Scientist: How does the starting design, a 72-residue minibinder, sit on this blue (type 1) copper domain-containing protein from unclassified Chloroflexota?

Target: MMGPGGMMGLGAGPTAPAGTSVRMAGSRFEPSVLTIAQGEAVRWFNDDALPHTVSATDGSWDSGNLAPGQSFERRFDAMGSYPYLCRYHPGMTGTVEVTGP

Starting binder: SSLSDAEREERARRTLRKLMASGQWREFLDTYREIKRQLDDPKNSARQKAQARAMVDFMRIVIRLHRELAAQ

Colleague: Three helices meet a surface made mostly of loops. On helix 1, T15, K18 and L19 gather around target A49, and K18 forms a salt bridge with target D47. Helix 2 lies across target L50, P51, Y88 and H89, while helix 3 reaches target P51 and N65 through P68. The structures are computed, so every binding effect is a prediction rather than a measurement.

Scientist: Do the binder replacements T31E and Q38R leave binding unchanged?

Colleague: No, predicted binding drops sharply, and no reliable pose emerges. T31 rests against target P51 and Y88, and Q38 hydrogen-bonds to that tyrosine. Charge may suit this ring-lined patch poorly, but either replacement could be responsible.

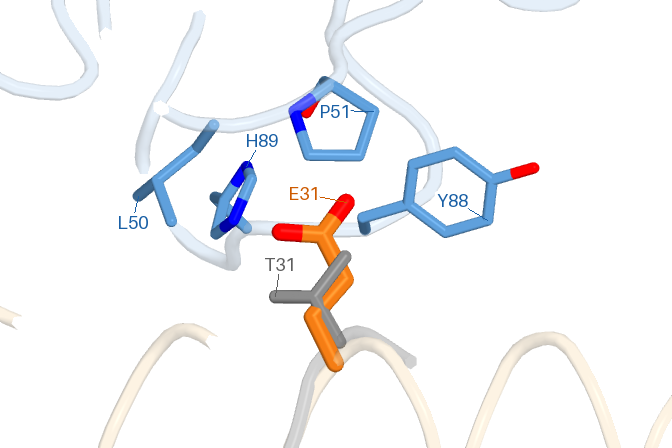
T31E laid onto the earlier pose by target L50, P51, Y88 and H89, with the old side chain gray, the new one orange and target residues blue. Dashes in these pictures mark polar contacts in a single prediction; only those that persist from model to model count as bonds in the text.

Scientist: What is the net effect of R11Q?

Colleague: Essentially none is predicted. Arginine only grazes target P68 and Q70, and glutamine grazes P68, so there seems little to lose. The starting design remains the incumbent.

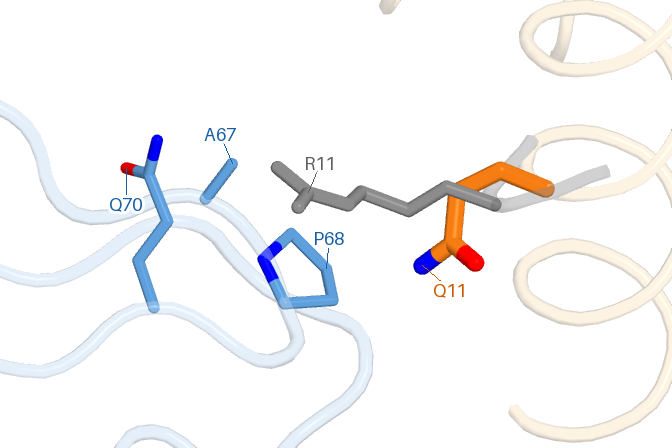
R11Q near target A67, P68 and Q70.

Scientist: Frankly, is R11K with I35W bad news?

Colleague: Yes, modelled binding suffers badly, with no dependable pose. I35 fits against target P51 and Y88, where tryptophan may be too bulky, though this step doesn't separate it from the lysine.

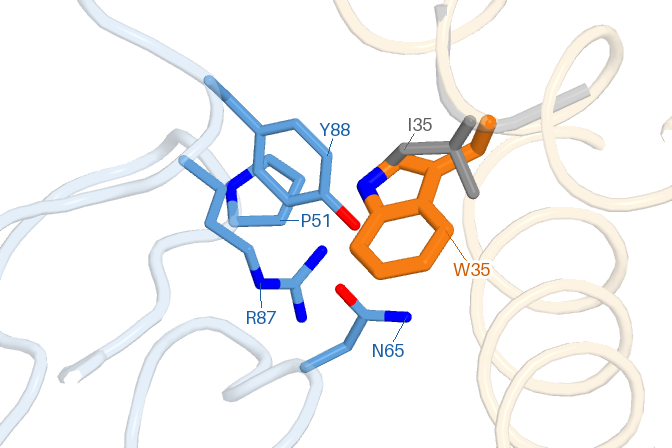
I35W laid onto the earlier pose by target P51, N65, R87 and Y88.

Scientist: What verdict would you give N44L with M55L?

Colleague: Favourable: predicted binding rises, making this the incumbent. Loop position 44 has no lasting target contact either way. L55 keeps methionine's contacts with target P51, N65 and A67 but drops L66, and binder Q51 now meets target G64. A more compact side chain may seat helix 3 better, though the credit belongs to the pair.

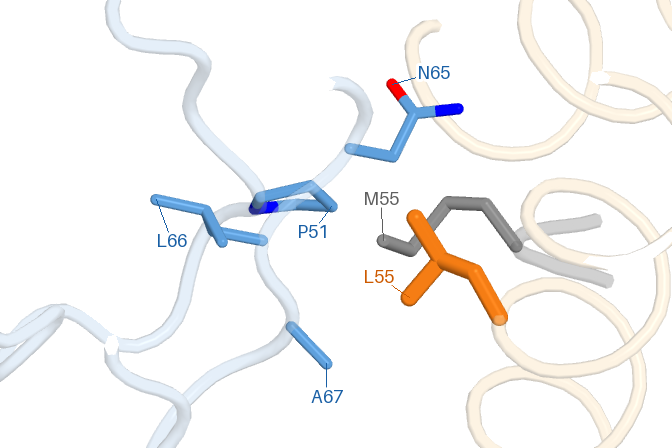
M55L beside target P51, N65, L66 and A67.

Scientist: Does R11S with I35F leave binding unchanged?

Colleague: Yes, roughly, in the prediction, so the incumbent stays. Serine only brushes target P68 and G69, where arginine leans on G69. F35 keeps target Y88 but trades P51 for N65. The pose shifts, costing binder E34 its Y88 contact and Q38 its hydrogen bonds to target N65 and Y88. The contacts don't show what compensates.

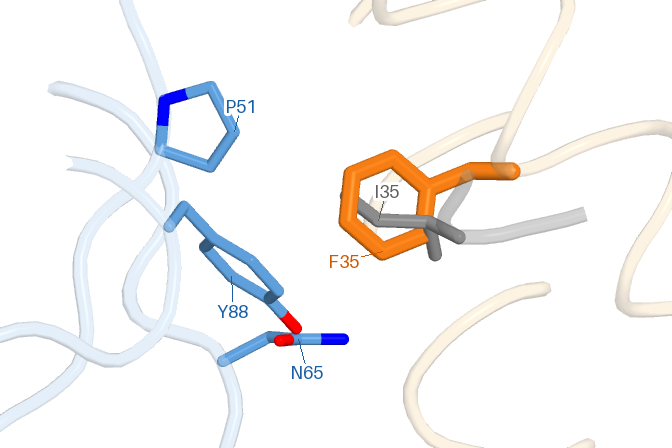
I35F among target P51, N65 and Y88.

Scientist: What is the net effect of Q51L?

Colleague: A predicted loss. Binder Q51 hydrogen-bonds to the backbone of target S63 and N65, which leucine's side chain cannot do, and L51 finds no stable contact. Binder K18 also loses target D47, and F58 loses target P68. The amide probably helps anchor helix 3.

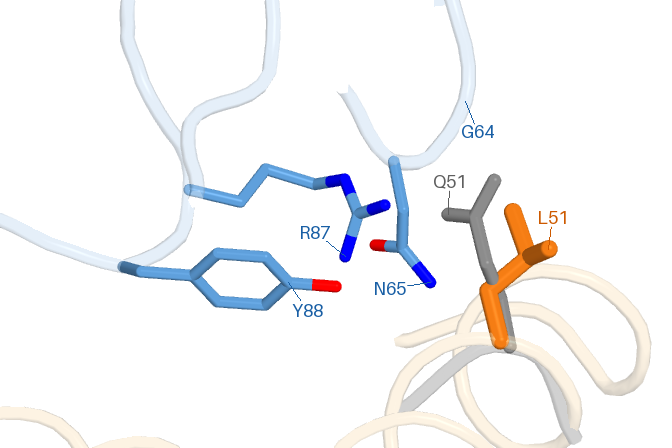
Q51L by target G64, N65, R87 and Y88, with the old binder laid onto the new pose.

Scientist: Is F28M with I35H bad news?

Colleague: Yes, predicted binding falls steeply, and the pose becomes uncertain. F28 only skims target A49 and L50, while I35 sits against target P51 and Y88. Polar histidine may fit there poorly, or losing phenylalanine may unsettle the binder itself.

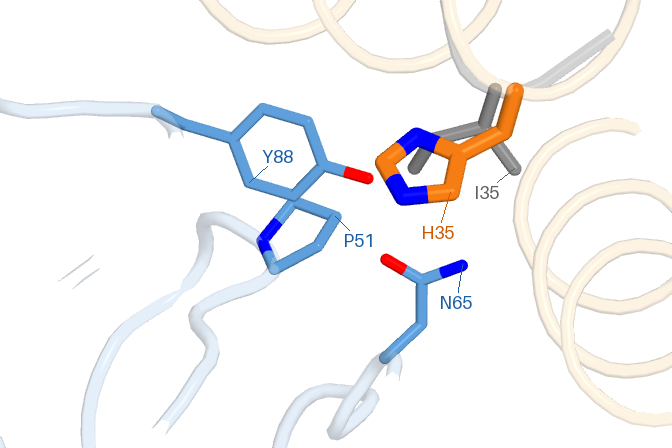
I35H laid onto the earlier pose by target P51, N65 and Y88.

Scientist: Your verdict on E34M with D40T?

Colleague: Favourable: computed binding goes up, and both are carried forward. Position 34 touches target Y88 before and after, and methionine plausibly suits an aromatic ring better than a carboxylate does. Position 40 stays off the interface, though it may contribute. Binder E27 gains a hydrogen bond to target S27 and contact with H89, and T31 hydrogen-bonds to H89, while K18 loses its bond to the backbone of target D47.

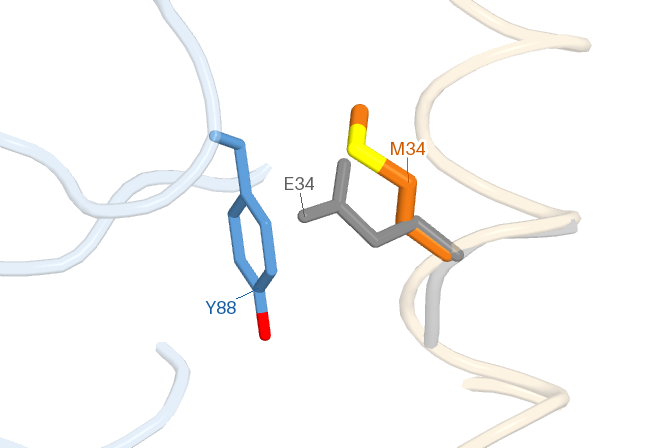
E34M beside target Y88, with the old binder laid onto the new pose.

Scientist: Does T31I with Q51N leave binding unchanged?

Colleague: No, predicted binding goes up, giving a new incumbent. I31 gives up threonine's hydrogen bond to target H89 but adds L50 to P51 and Y88, a largely nonpolar patch that should suit it. N51 keeps the bond to target N65's backbone and adds one to its side chain. Binder I35 gains target N65, while E27 loses target S27 and H89. Either replacement could drive the gain.

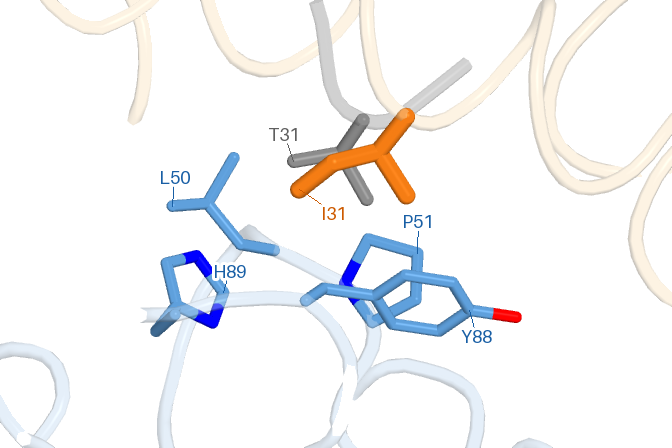
T31I among target L50, P51, Y88 and H89.

Scientist: What is the net effect of I31S with I35L?

Colleague: A loss in modelled binding. Both positions keep only target P51: 31 loses L50 and Y88, and 35 loses N65 and Y88. Binder L19, Q24 and F28 also leave target L50. Thinner packing probably outweighs helix 1's new contacts with target P68 and D47.

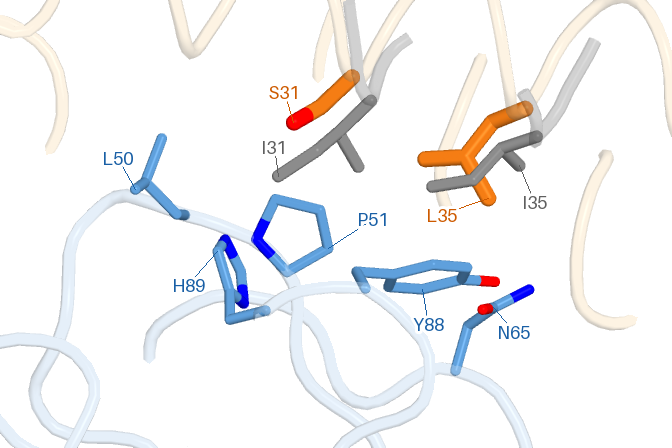
I31S and I35L by target L50, P51, N65, Y88 and H89.

Scientist: Is T15K with I31Q bad news?

Colleague: Yes, predicted binding suffers heavily, without a trustworthy pose. T15 lies against target A49, and I31 against target L50, P51 and Y88. Both replacements bring longer, polar side chains to nonpolar contacts, so either might clash.

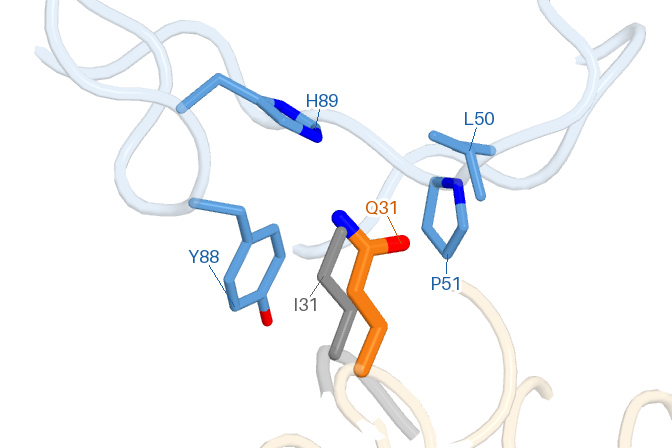
I31Q by target L50, P51, Y88 and H89.

Scientist: And your verdict on L55V?

Colleague: Favourable: predicted binding rises, and it becomes the incumbent. Valine lets go of target P51 but holds N65 and A67. Binder T15, K18 and N51 pick up target P68, the D47 backbone and G64 respectively, while L19 loses target L50. The smaller side chain may let its neighbours settle closer.

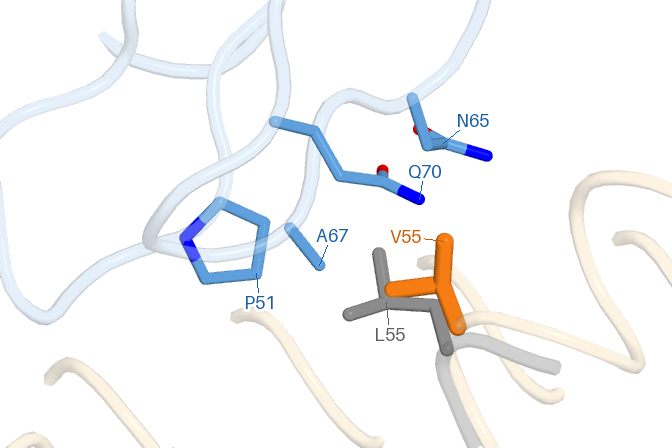
L55V near target P51, N65, A67 and Q70.

Scientist: Does L19K leave binding unchanged?

Colleague: No, predicted binding plunges. Lysine keeps leucine's contact with target A49 and even adds L50, but binder Q24 loses target L50 and N51 loses target G64. A charge beside these nonpolar residues is probably costly, however much it touches.

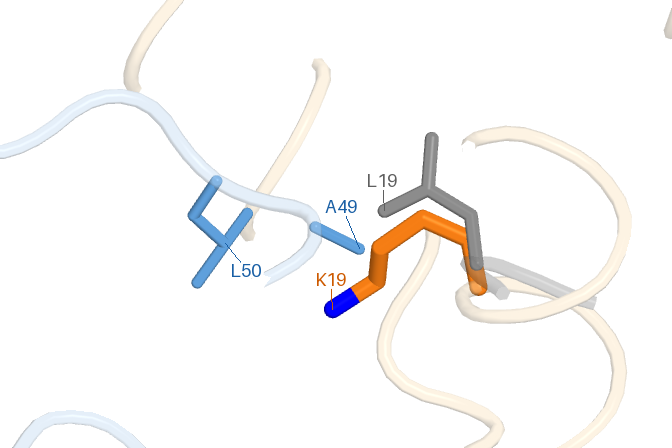
L19K beside target A49 and L50.

Scientist: What is the net effect of T15V with N51E?

Colleague: A computed loss. V15 keeps threonine's contacts with target A49 and P68, whereas E51 loses target G64 and N65, hydrogen bonds included. Glutamate lacks the amide's donor group, making it the likelier cause, though this step doesn't isolate it.

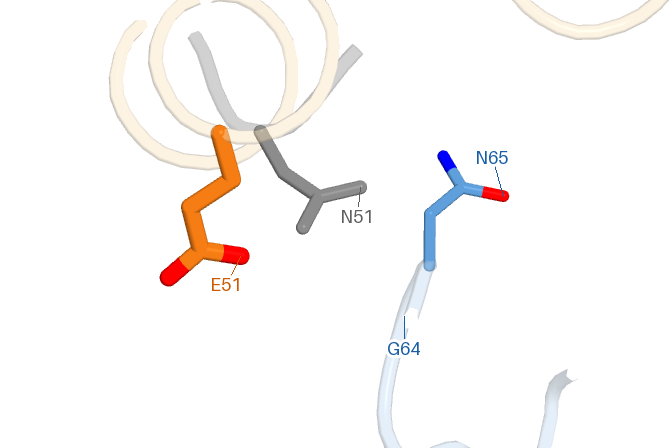
N51E near target G64 and N65.

Scientist: Is K18S bad news?

Colleague: No, the prediction is about neutral, and the incumbent stays. Serine forfeits the salt bridge and backbone hydrogen bond to target D47 and just brushes A49. Binder L19 regains target L50 as T15 loses target P68. The salt bridge looks dispensable, perhaps because water competes for it.

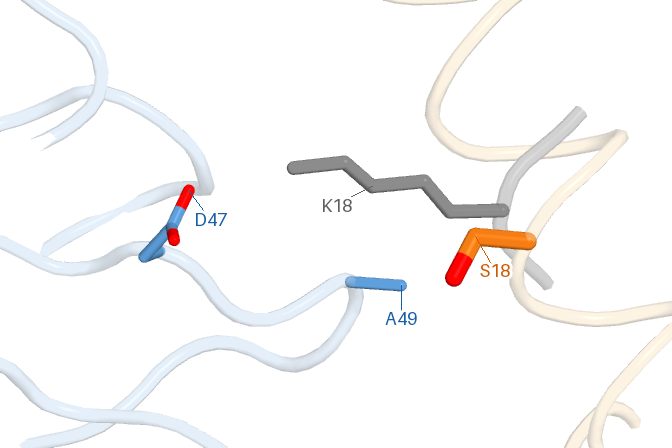
K18S near target D47 and A49.

Scientist: What verdict would you give R11E with I31T?

Colleague: Unfavourable: predicted binding goes down. E11 only grazes target P68 and G69, where arginine rests on G69. T31 keeps target P51 but loses L50 and Y88, and binder Q24 also leaves L50. Lost packing at 31 is a plausible cause, though the charge reversal may matter too.

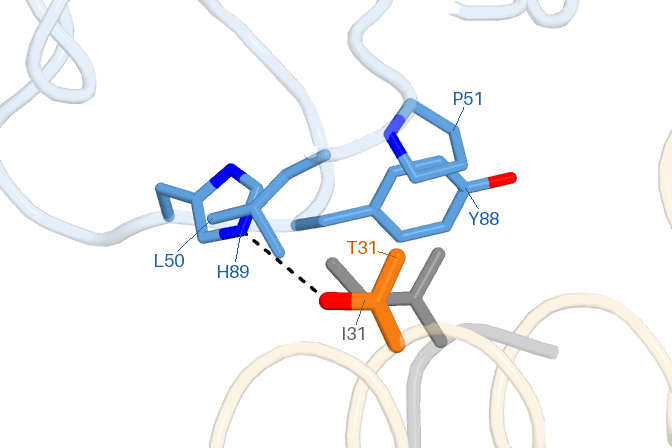
I31T by target L50, P51, Y88 and H89.

Scientist: Which design comes out best overall?

Colleague: The one carrying T31I, E34M, D40T, N44L, Q51N and M55V. It has a confidently modelled interface and is predicted to bind far better than the start.

Final binder: SSLSDAEREERARRTLRKLMASGQWREFLDIYRMIKRQLTDPKLSARQKANARAVVDFMRIVIRLHRELAAQ

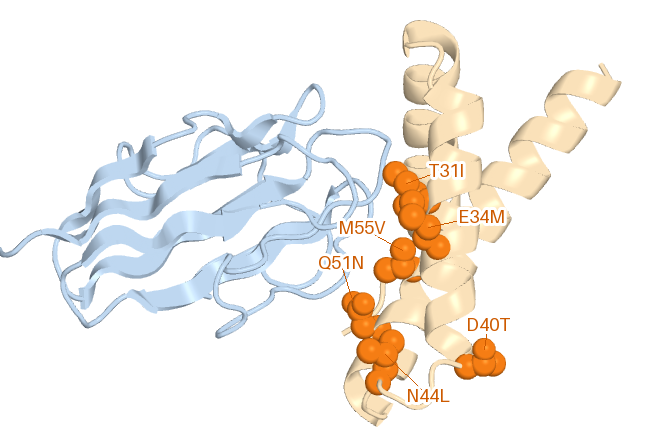
The whole final complex, with the target pale blue, the binder pale orange and side chains that differ from the start as orange spheres.

Scientist: So what does this target want from a binder?

Colleague: The predictions favour nonpolar cover for target A49, L50, P51 and Y88: leucine at binder position 19, isoleucine at 31 and 35, and methionine at 34, although the evidence for those last three positions comes from paired replacements. Around target N65 and A67, they favour a hydrogen-bonding amide at binder 51 and a compact valine at 55. Binder Q38 adds hydrogen bonds to target N65 and Y88, and F58 and M59 cover target P68 and P51. Binder positions 11 and 18 tolerate at least some substitution.

The predictions argue against lysine at binder 19 and leucine at 51. More tentatively, they discourage polar or charged residues at 31, tryptophan or histidine at 35, and glutamate at 51.